The binder covered a patch of β-strands and adjoining loops on transcription elongation factor GreA from Betaproteobacteria. This surface was rich in aspartate and glutamate, with small nonpolar side chains and exposed backbone between them.

Target sequence: MEGKLSAAQIIDPTQLDAGGKVVFGATVDLEDENSGDAVTYQIVGEDEADLKQGLINVSSPIARALIGKEEGDTAEVQAPGGVRRYEVVAVRYI

Starting nanobody (VHH): QVQLVESGGGLVQPGGSLRLSCAASGSVYSVRLFGWYRQAPGEQRESVASMIGNGKTNYADSVKGRFTISRDNAKNTVALQMNSLKPEDTAVYYCHAIEFRFGPADNYWGQGTQVTVSS

Structure prediction before any mutation:
């Protein structure tokens, strides 16, 4: 055991630095490298998904490609029109 | 509110080098990405190189090892050093920036500068 940490604070906001990682609930600012357009998605549960509002289902191909990425990483997503590439520009929580 | 002006394009022989420069002006504090795209006639525009706010860079596979993006924050300029140029690098090169603010992000593009690699 690396010490006797209170369980409550392990998960806290200093993950704005560790919050460079994309997880469930994160808001991710992206560049679509196919078009150069900025795109922002929030990763949400299935019942909350609404692509027109930028809310993507955590189980979707794009969300799965983004989970675990950090700022500066790229993600590739297979789509009907071919592979789409996104650069993770920023990761935010709320 | 961000204006981008490219310079440095021209004609060069295969194997040669060019340095493109992009001067950024206006409210640049919210710019989170600077990049270079290129487009050959009849082709789709493609990403060449990018740099985000923390300095991390990305390059297209076709230019990796030959091109280098850099930024001079004091002058608000972004450069693309292009070495070992090939005829396939012939294109109009565009400076690109993305600003993330409250509300929708904004994309900015320069007017483009022609690079021609030919014997």

All three binding loops reached the patch. CDR1 lay against target E31 and V89, CDR2 met the target's E71–D73 stretch and E87, and CDR3 covered target D29, E31 and A38. The nanobody framework added hydrogen bonds from Y37 and S50. All structures and binding changes described here were computed, and none was checked by experiment.

Each design was made from, and compared with, the best sequence so far, called the reference. Mutations always refer to the binder.

## Design 1: L33P/I52H/N54S/K56R

In the starting nanobody, L33 rested on target E31 and V89, and I52 on E71 and V89. Binder N54 grazed E71, while K56 lay against G72 and formed a salt bridge with D73. The combination ranked worse. It yielded no reliable pose, and the loss could not be assigned to any one mutation.

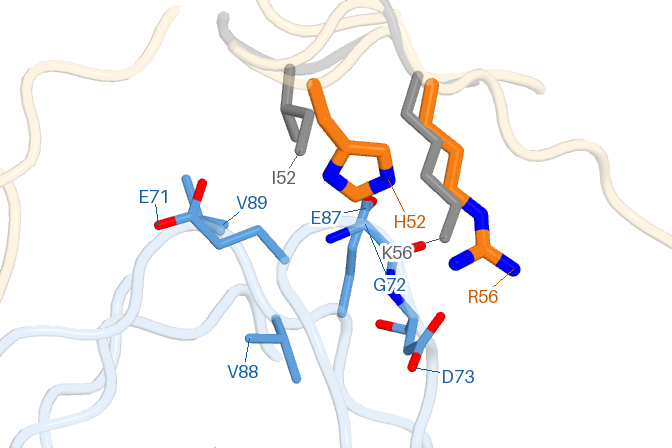
I52H and K56R are overlaid on the reference pose near target E71, D73 and V89, with old side chains gray, new ones orange and target residues blue. Throughout, dashed lines are the polar contacts of just the one model drawn; the text counts only contacts that most of the models share.

## Design 2: N58G

N58, in CDR2, hydrogen-bonded to target E87 and the backbone of G72. Glycine was predicted to weaken binding. The variant could not be placed with confidence, but removing the amide probably broke a bridge between these two parts of the target.

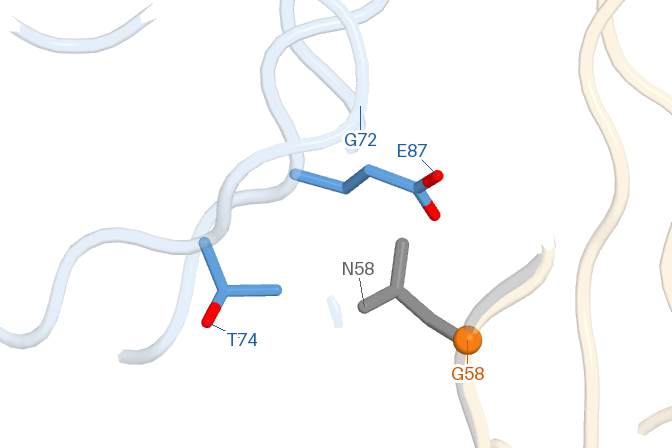
N58G is overlaid on the reference pose beside target G72, T74 and E87.

## Design 3: K56P

Proline replaced the CDR2 lysine that touched target G72 and paired with D73. The design ranked worse, and its binding position was uncertain. Losing a positive charge beside an acidic surface may have mattered, as may the restriction proline places on a backbone.

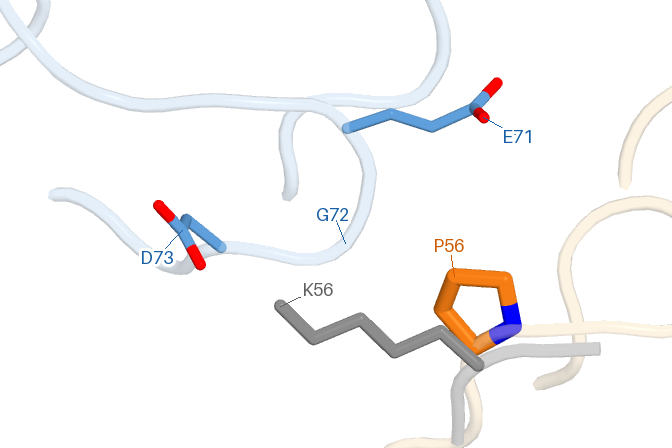
K56P is shown with target E71, G72 and D73.

## Design 4: L33Y

L33, in CDR1, sat against target E31 and V89. Tyrosine was predicted to strengthen binding greatly, and this design became the reference.

Y33 kept both contacts and added a hydrogen bond to target E31. Elsewhere, binder H96 lost its hydrogen bond to E31, and binder Y37 and N107 lost their packing against target G36 and D37, respectively. The broad ring probably outweighed these losses by covering the valine and the glutamate's carbon chain more fully than leucine had.

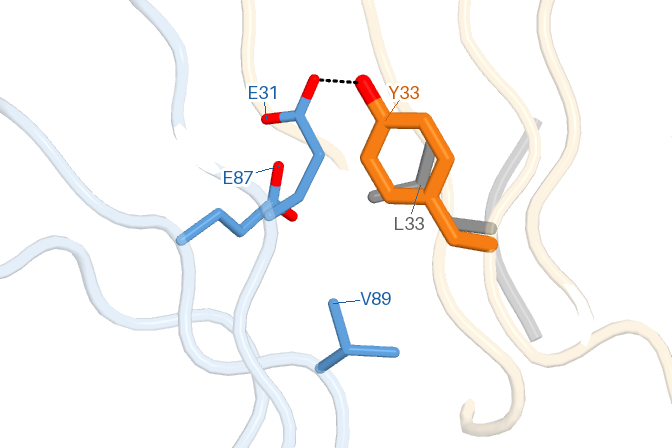
L33Y is shown with target E31, E87 and V89.

## Design 5: R32Y/Y33I/I52H/N107D

Y33 and I52 both leaned on target V89, with Y33 also bonded to E31 and I52 touching E71. Binder R32 only brushed target V89 and A90, and N107 skimmed G36–A38. Changing all four was expected to reduce affinity sharply. No dependable pose emerged, although losing the ring and adding an acid near target D37 were plausible contributors.

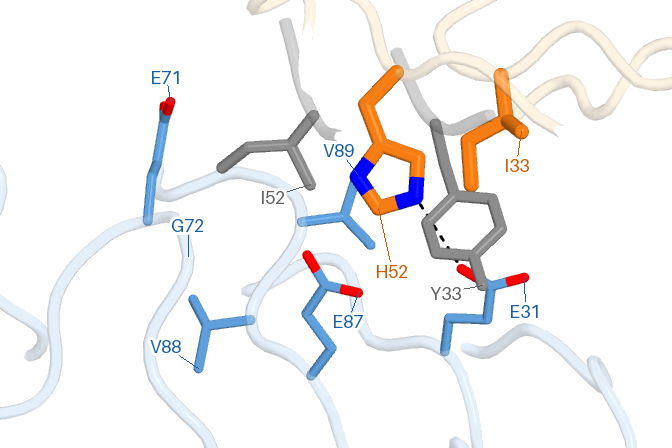
I52H and Y33I appear among target E31, E71, E87 and V89.

## Design 6: Y33S

Serine retained a hydroxyl but removed the ring that lay on target E31 and V89. The modelled interface deteriorated markedly. S33 still hydrogen-bonded to E31 and touched V89, and binder Y37 regained contact with target G36, but position 33 no longer packed against E31. This suggested that the hydrogen bond alone did not account for tyrosine's advantage.

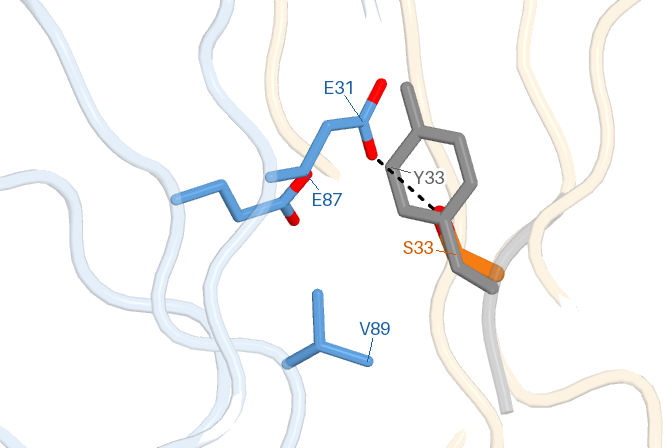
Y33S is shown beside target E31, E87 and V89.

## Design 7: N107A

N107, in CDR3, made only glancing contact with target G36, D37 and A38. The alanine variant ranked better and was carried forward.

A107 just reached target G36. Binder R45 lost a hydrogen bond to the backbone of target S35, and binder H96 stopped packing against E31. These contacts did not explain the gain.

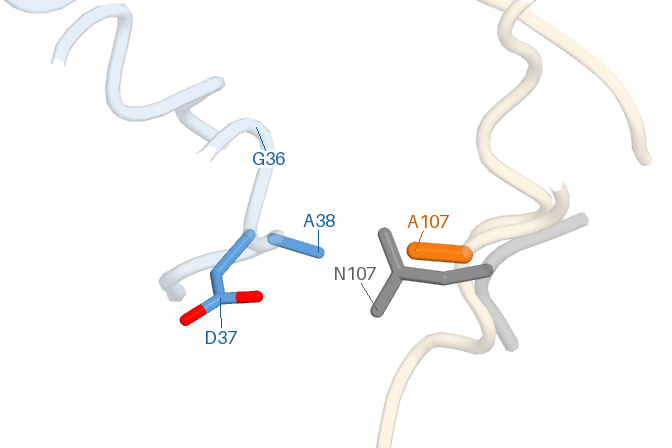
N107A is shown with target G36, D37 and A38.

## Design 8: Y33F/I52F/N58K/A107D

In the reference, Y33 bonded to target E31, I52 lay across E71, G72 and V89, N58 bridged G72 and E87, and A107 grazed G36. The variant was predicted to bind much more weakly and had no well-defined pose. Removal of the tyrosine hydroxyl and the asparagine amide may have disrupted hydrogen bonding, but the four effects could not be separated.

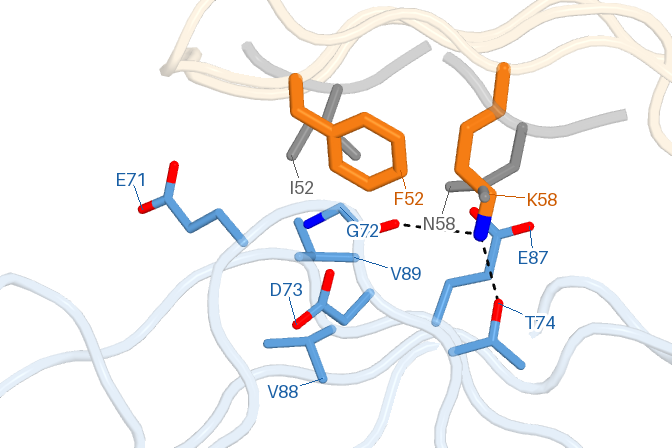
I52F and N58K appear near target E71, G72, E87 and V89.

## Design 9: R32N/I98L/G103L/P104S

R32, in CDR1, lightly touched target V89. In CDR3, I98 rested on target E31 and A38, whereas G103 and P104 had no persistent contact. Together the mutations were expected to enhance affinity, and all four entered the reference.

N32 now packed against target V89, L98 kept the partners of isoleucine, and L103 and S104 still made no lasting contact. A closer fit at position 32 or altered CDR3 flexibility could have helped, but no mutation was tested alone.

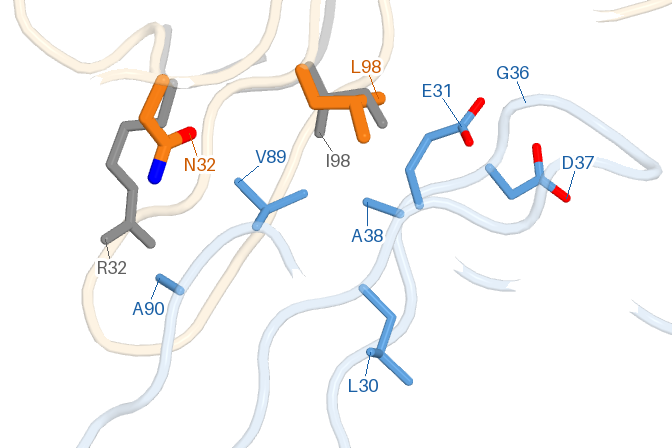
I98L and R32N are shown with target E31, A38 and V89.

## Design 10: I52D

I52, in CDR2, supplied a nonpolar surface against target E71, G72 and V89. With aspartate, the design ranked far worse.

D52 packed only against E71, bringing two negative charges together. Binder Y33 gained packing and a hydrogen bond with target E87, and binder N54 bonded to E71. Repulsion and lost nonpolar contact probably outweighed these additions.

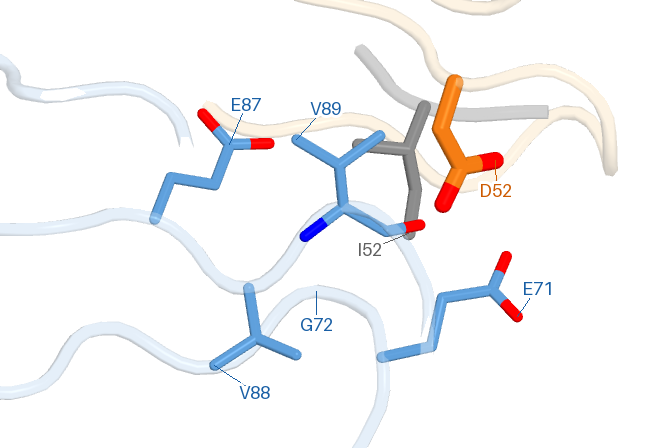
I52D is shown beside target E71, G72 and V89.

## Design 11: I52F

The same isoleucine, lying on target E71, G72 and V89, was enlarged to phenylalanine. Predicted binding was essentially unchanged, and the reference kept I52.

F52 reached further, to target E87 and V88, and the backbones of binder G53 and N54 bonded to E71. However, binder Y33 switched its hydrogen bond from E31 to E87, and N58 lost its packing on E87. The gains and losses apparently cancelled.

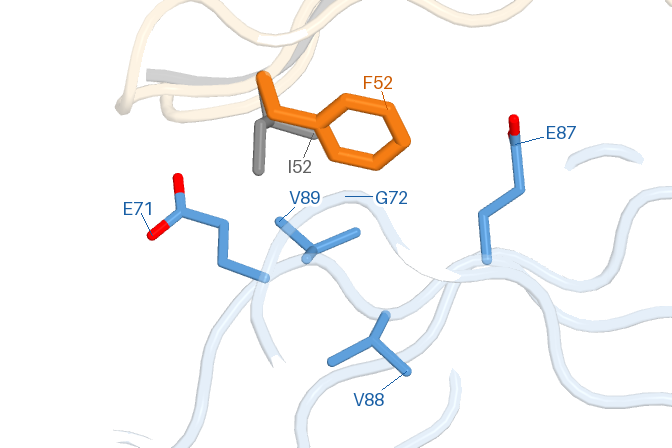
I52F is shown with target E71, G72, E87, V88 and V89.

## Design 12: Y33N

Asparagine replaced the tyrosine that covered target E31 and V89 and bonded to E31. This mutation was predicted to weaken binding. N33 kept V89 but left E31, bonding to target E87 instead. Binder Y37 gained packing on G36, while N58 lost it on E87. The short amide seemed unable to span the area covered by the ring.

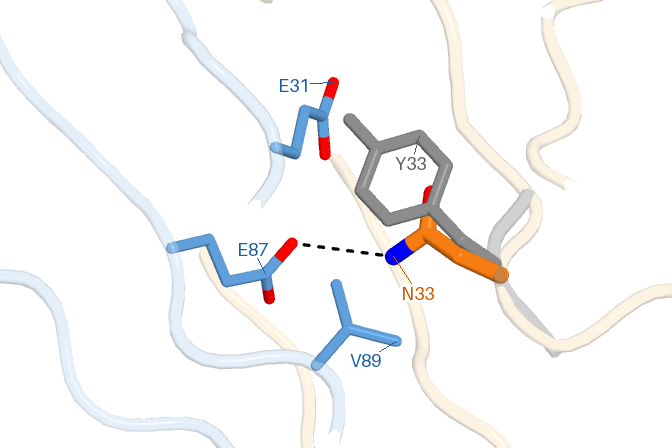
Y33N appears with target E31, E87 and V89.

## Design 13: L98G/F100Y/R101K/F102Y

Along CDR3, L98 touched target E31 and A38, and F100 lay on D29, L30, A38 and V89. Binder R101 brushed target R92, while F102 bonded to R92 through its backbone and rested on I94. The combination ranked far worse. Without a trustworthy pose the cause remained open, although glycine would have removed the side-chain packing at position 98.

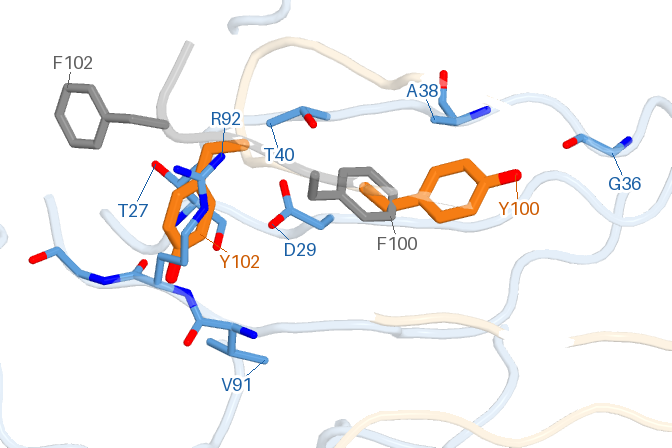
F100Y and F102Y are overlaid on the reference pose near target D29, A38 and R92.

## Design 14: F100N

Here only F100 changed, the ring that spanned target D29, L30, A38 and V89. A large reduction in affinity was expected. N100 retained contact with D29 alone, suggesting that a small polar group could not replace the ring on the nonpolar part of this patch.

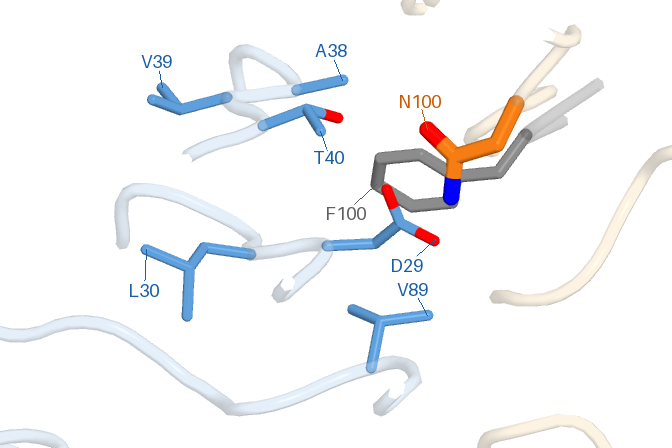
F100N is shown with target D29, L30, A38 and V89.

## Design 15: Y33I

Isoleucine put a branched, nonpolar side chain where tyrosine had met target E31 and V89. The modelled interface deteriorated.

I33 lay against target E87 and V89 and lost E31. Added contacts from binder Y37, H96 and L98 did not compensate. As with the original leucine, nonpolar character seemed insufficient without the breadth of a ring.

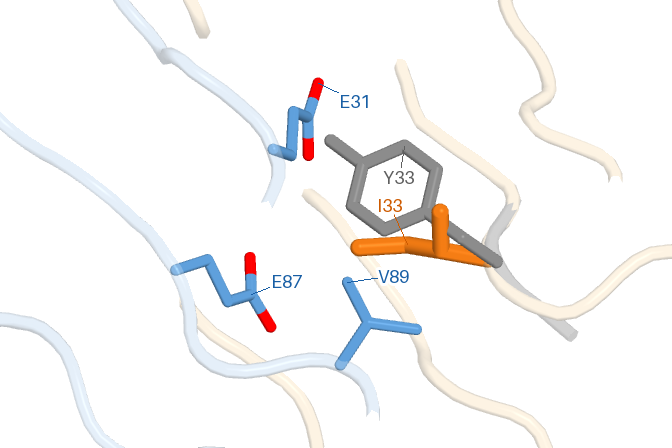
Y33I is shown beside target E31, E87 and V89.

## Design 16: L98Y/F100I/R101N/F102Y

L98 and F100 together covered target D29–E31, A38 and V89, while R101 grazed R92 and F102 engaged R92 and I94. Replacing all four was predicted to weaken binding substantially.

Y98 kept leucine's contacts, reached target V89 and bonded to the backbone of L30. I100, however, touched only D29 and R92, N101 had no stable partner, and Y102 kept its backbone bond but lost I94. Binder Y33 also lost its hydrogen bond to target E31 as H96 gained one. The retreat at position 100 resembled that in F100N and may have contributed.

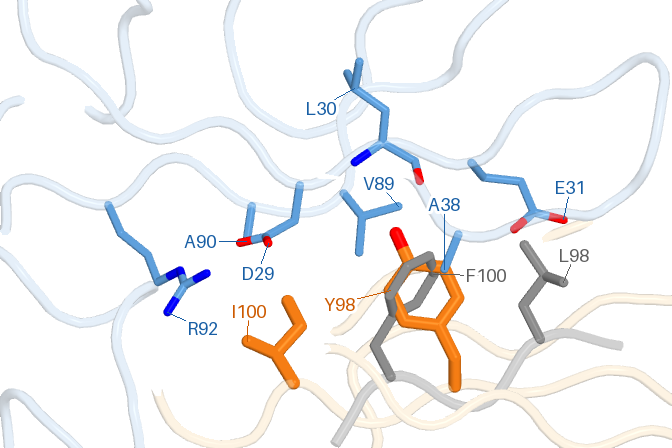
F100I and L98Y appear among target D29, L30, E31, A38, V89 and R92.

## Design 17: F100S

Serine replaced the phenylalanine lying over target D29, L30, A38 and V89. The design ranked worse.

S100 hydrogen-bonded to D29 but lost the ring's packing. Binder H96 gained a bond to target E31, and the backbone of R101 gained one to R92. These polar contacts may explain why the penalty was smaller than with asparagine.

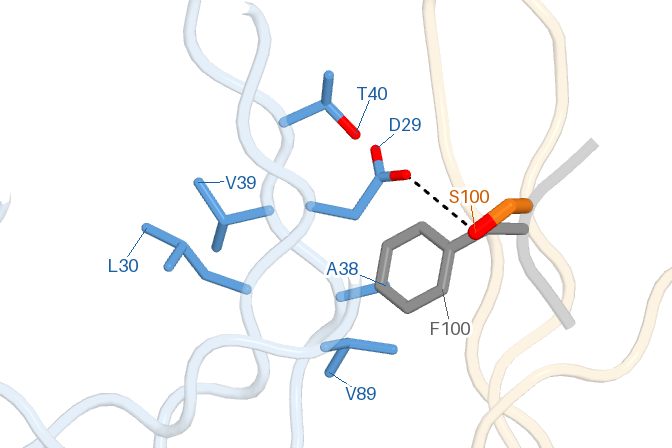
F100S is shown beside target D29, L30, A38 and V89.

## Design 18: Y33W

Y33, which packed against target E31 and V89 and bonded to E31, was exchanged for tryptophan. The two designs ranked about equally, so tyrosine stayed.

The pose shifted, and W33 covered both residues while hydrogen-bonding to target E87. This supported the inference that broad aromatic packing mattered more than the particular hydrogen-bond partner.

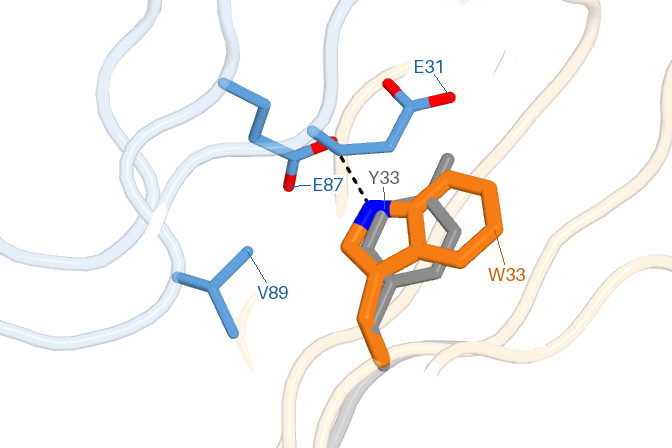
Y33W is shown with target E31, E87 and V89.

## Design 19: N32R/Y33P/K56R/L98V

N32 touched target V89, Y33 engaged E31 and V89, and L98 lay on E31 and A38. In this reference, binder K56 formed a salt bridge with target E70, bonded to the backbone of E71 and rested on G72. The variant was predicted to bind far more weakly, and its placement was unresolved. Exchanging the aromatic ring for proline was a likely contributor, though its effect was not isolated.

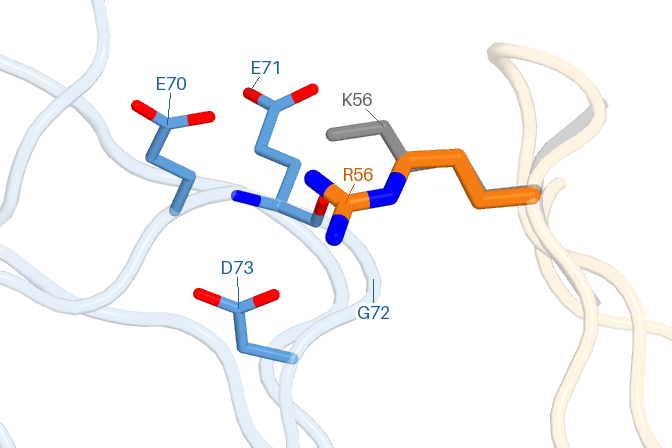
K56R is overlaid on the reference pose beside target E70, E71, G72 and D73.

## What the target favored

Design 9 was the best overall and ranked far better than the starting nanobody. It carried R32N/L33Y/I98L/G103L/P104S/N107A, and its interface was predicted with confidence.

Final sequence: QVQLVESGGGLVQPGGSLRLSCAASGSVYSVNYFGWYRQAPGEQRESVASMIGNGKTNYADSVKGRFTISRDNAKNTVALQMNSLKPEDTAVYYCHALEFRFLSADAYWGQGTQVTVSS

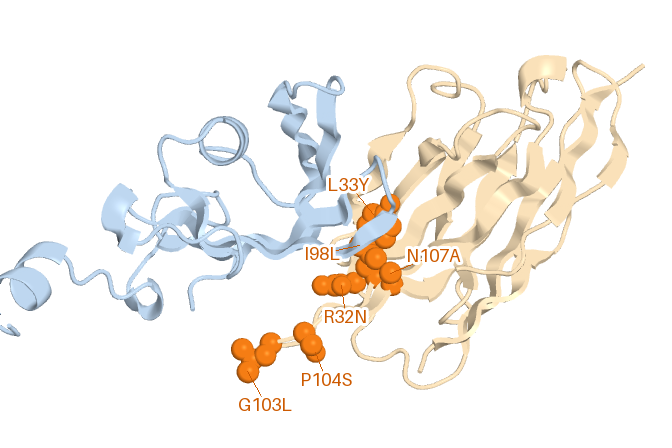
The final complex is shown with the target pale blue, the binder pale orange and side chains that differ from the start as orange spheres.

Although the surface was acidic, the predictions favored aromatic packing around target V89. Binder position 33 did best with tyrosine or tryptophan covering target E31 and V89, and position 100 with phenylalanine across D29, L30, A38 and V89. Position 52 suited a nonpolar residue, either isoleucine or phenylalanine.

Around this core, the predictions favored keeping binder N58 to bridge target G72 and E87, and K56 beside the acidic loop. Alanine was preferred to asparagine at binder position 107, whereas N32 and L98 were supported only as part of a group. Framework residues Y37, S50 and W109, along with H96 in CDR3, also contacted the target but were never varied.

The changes to avoid, by these predictions, were small or aliphatic residues at binder position 33, small polar residues at 100, aspartate at 52 beside target E71, proline at 56 and glycine at 58. New hydrogen bonds did not make up for lost packing at the center of the modelled interface.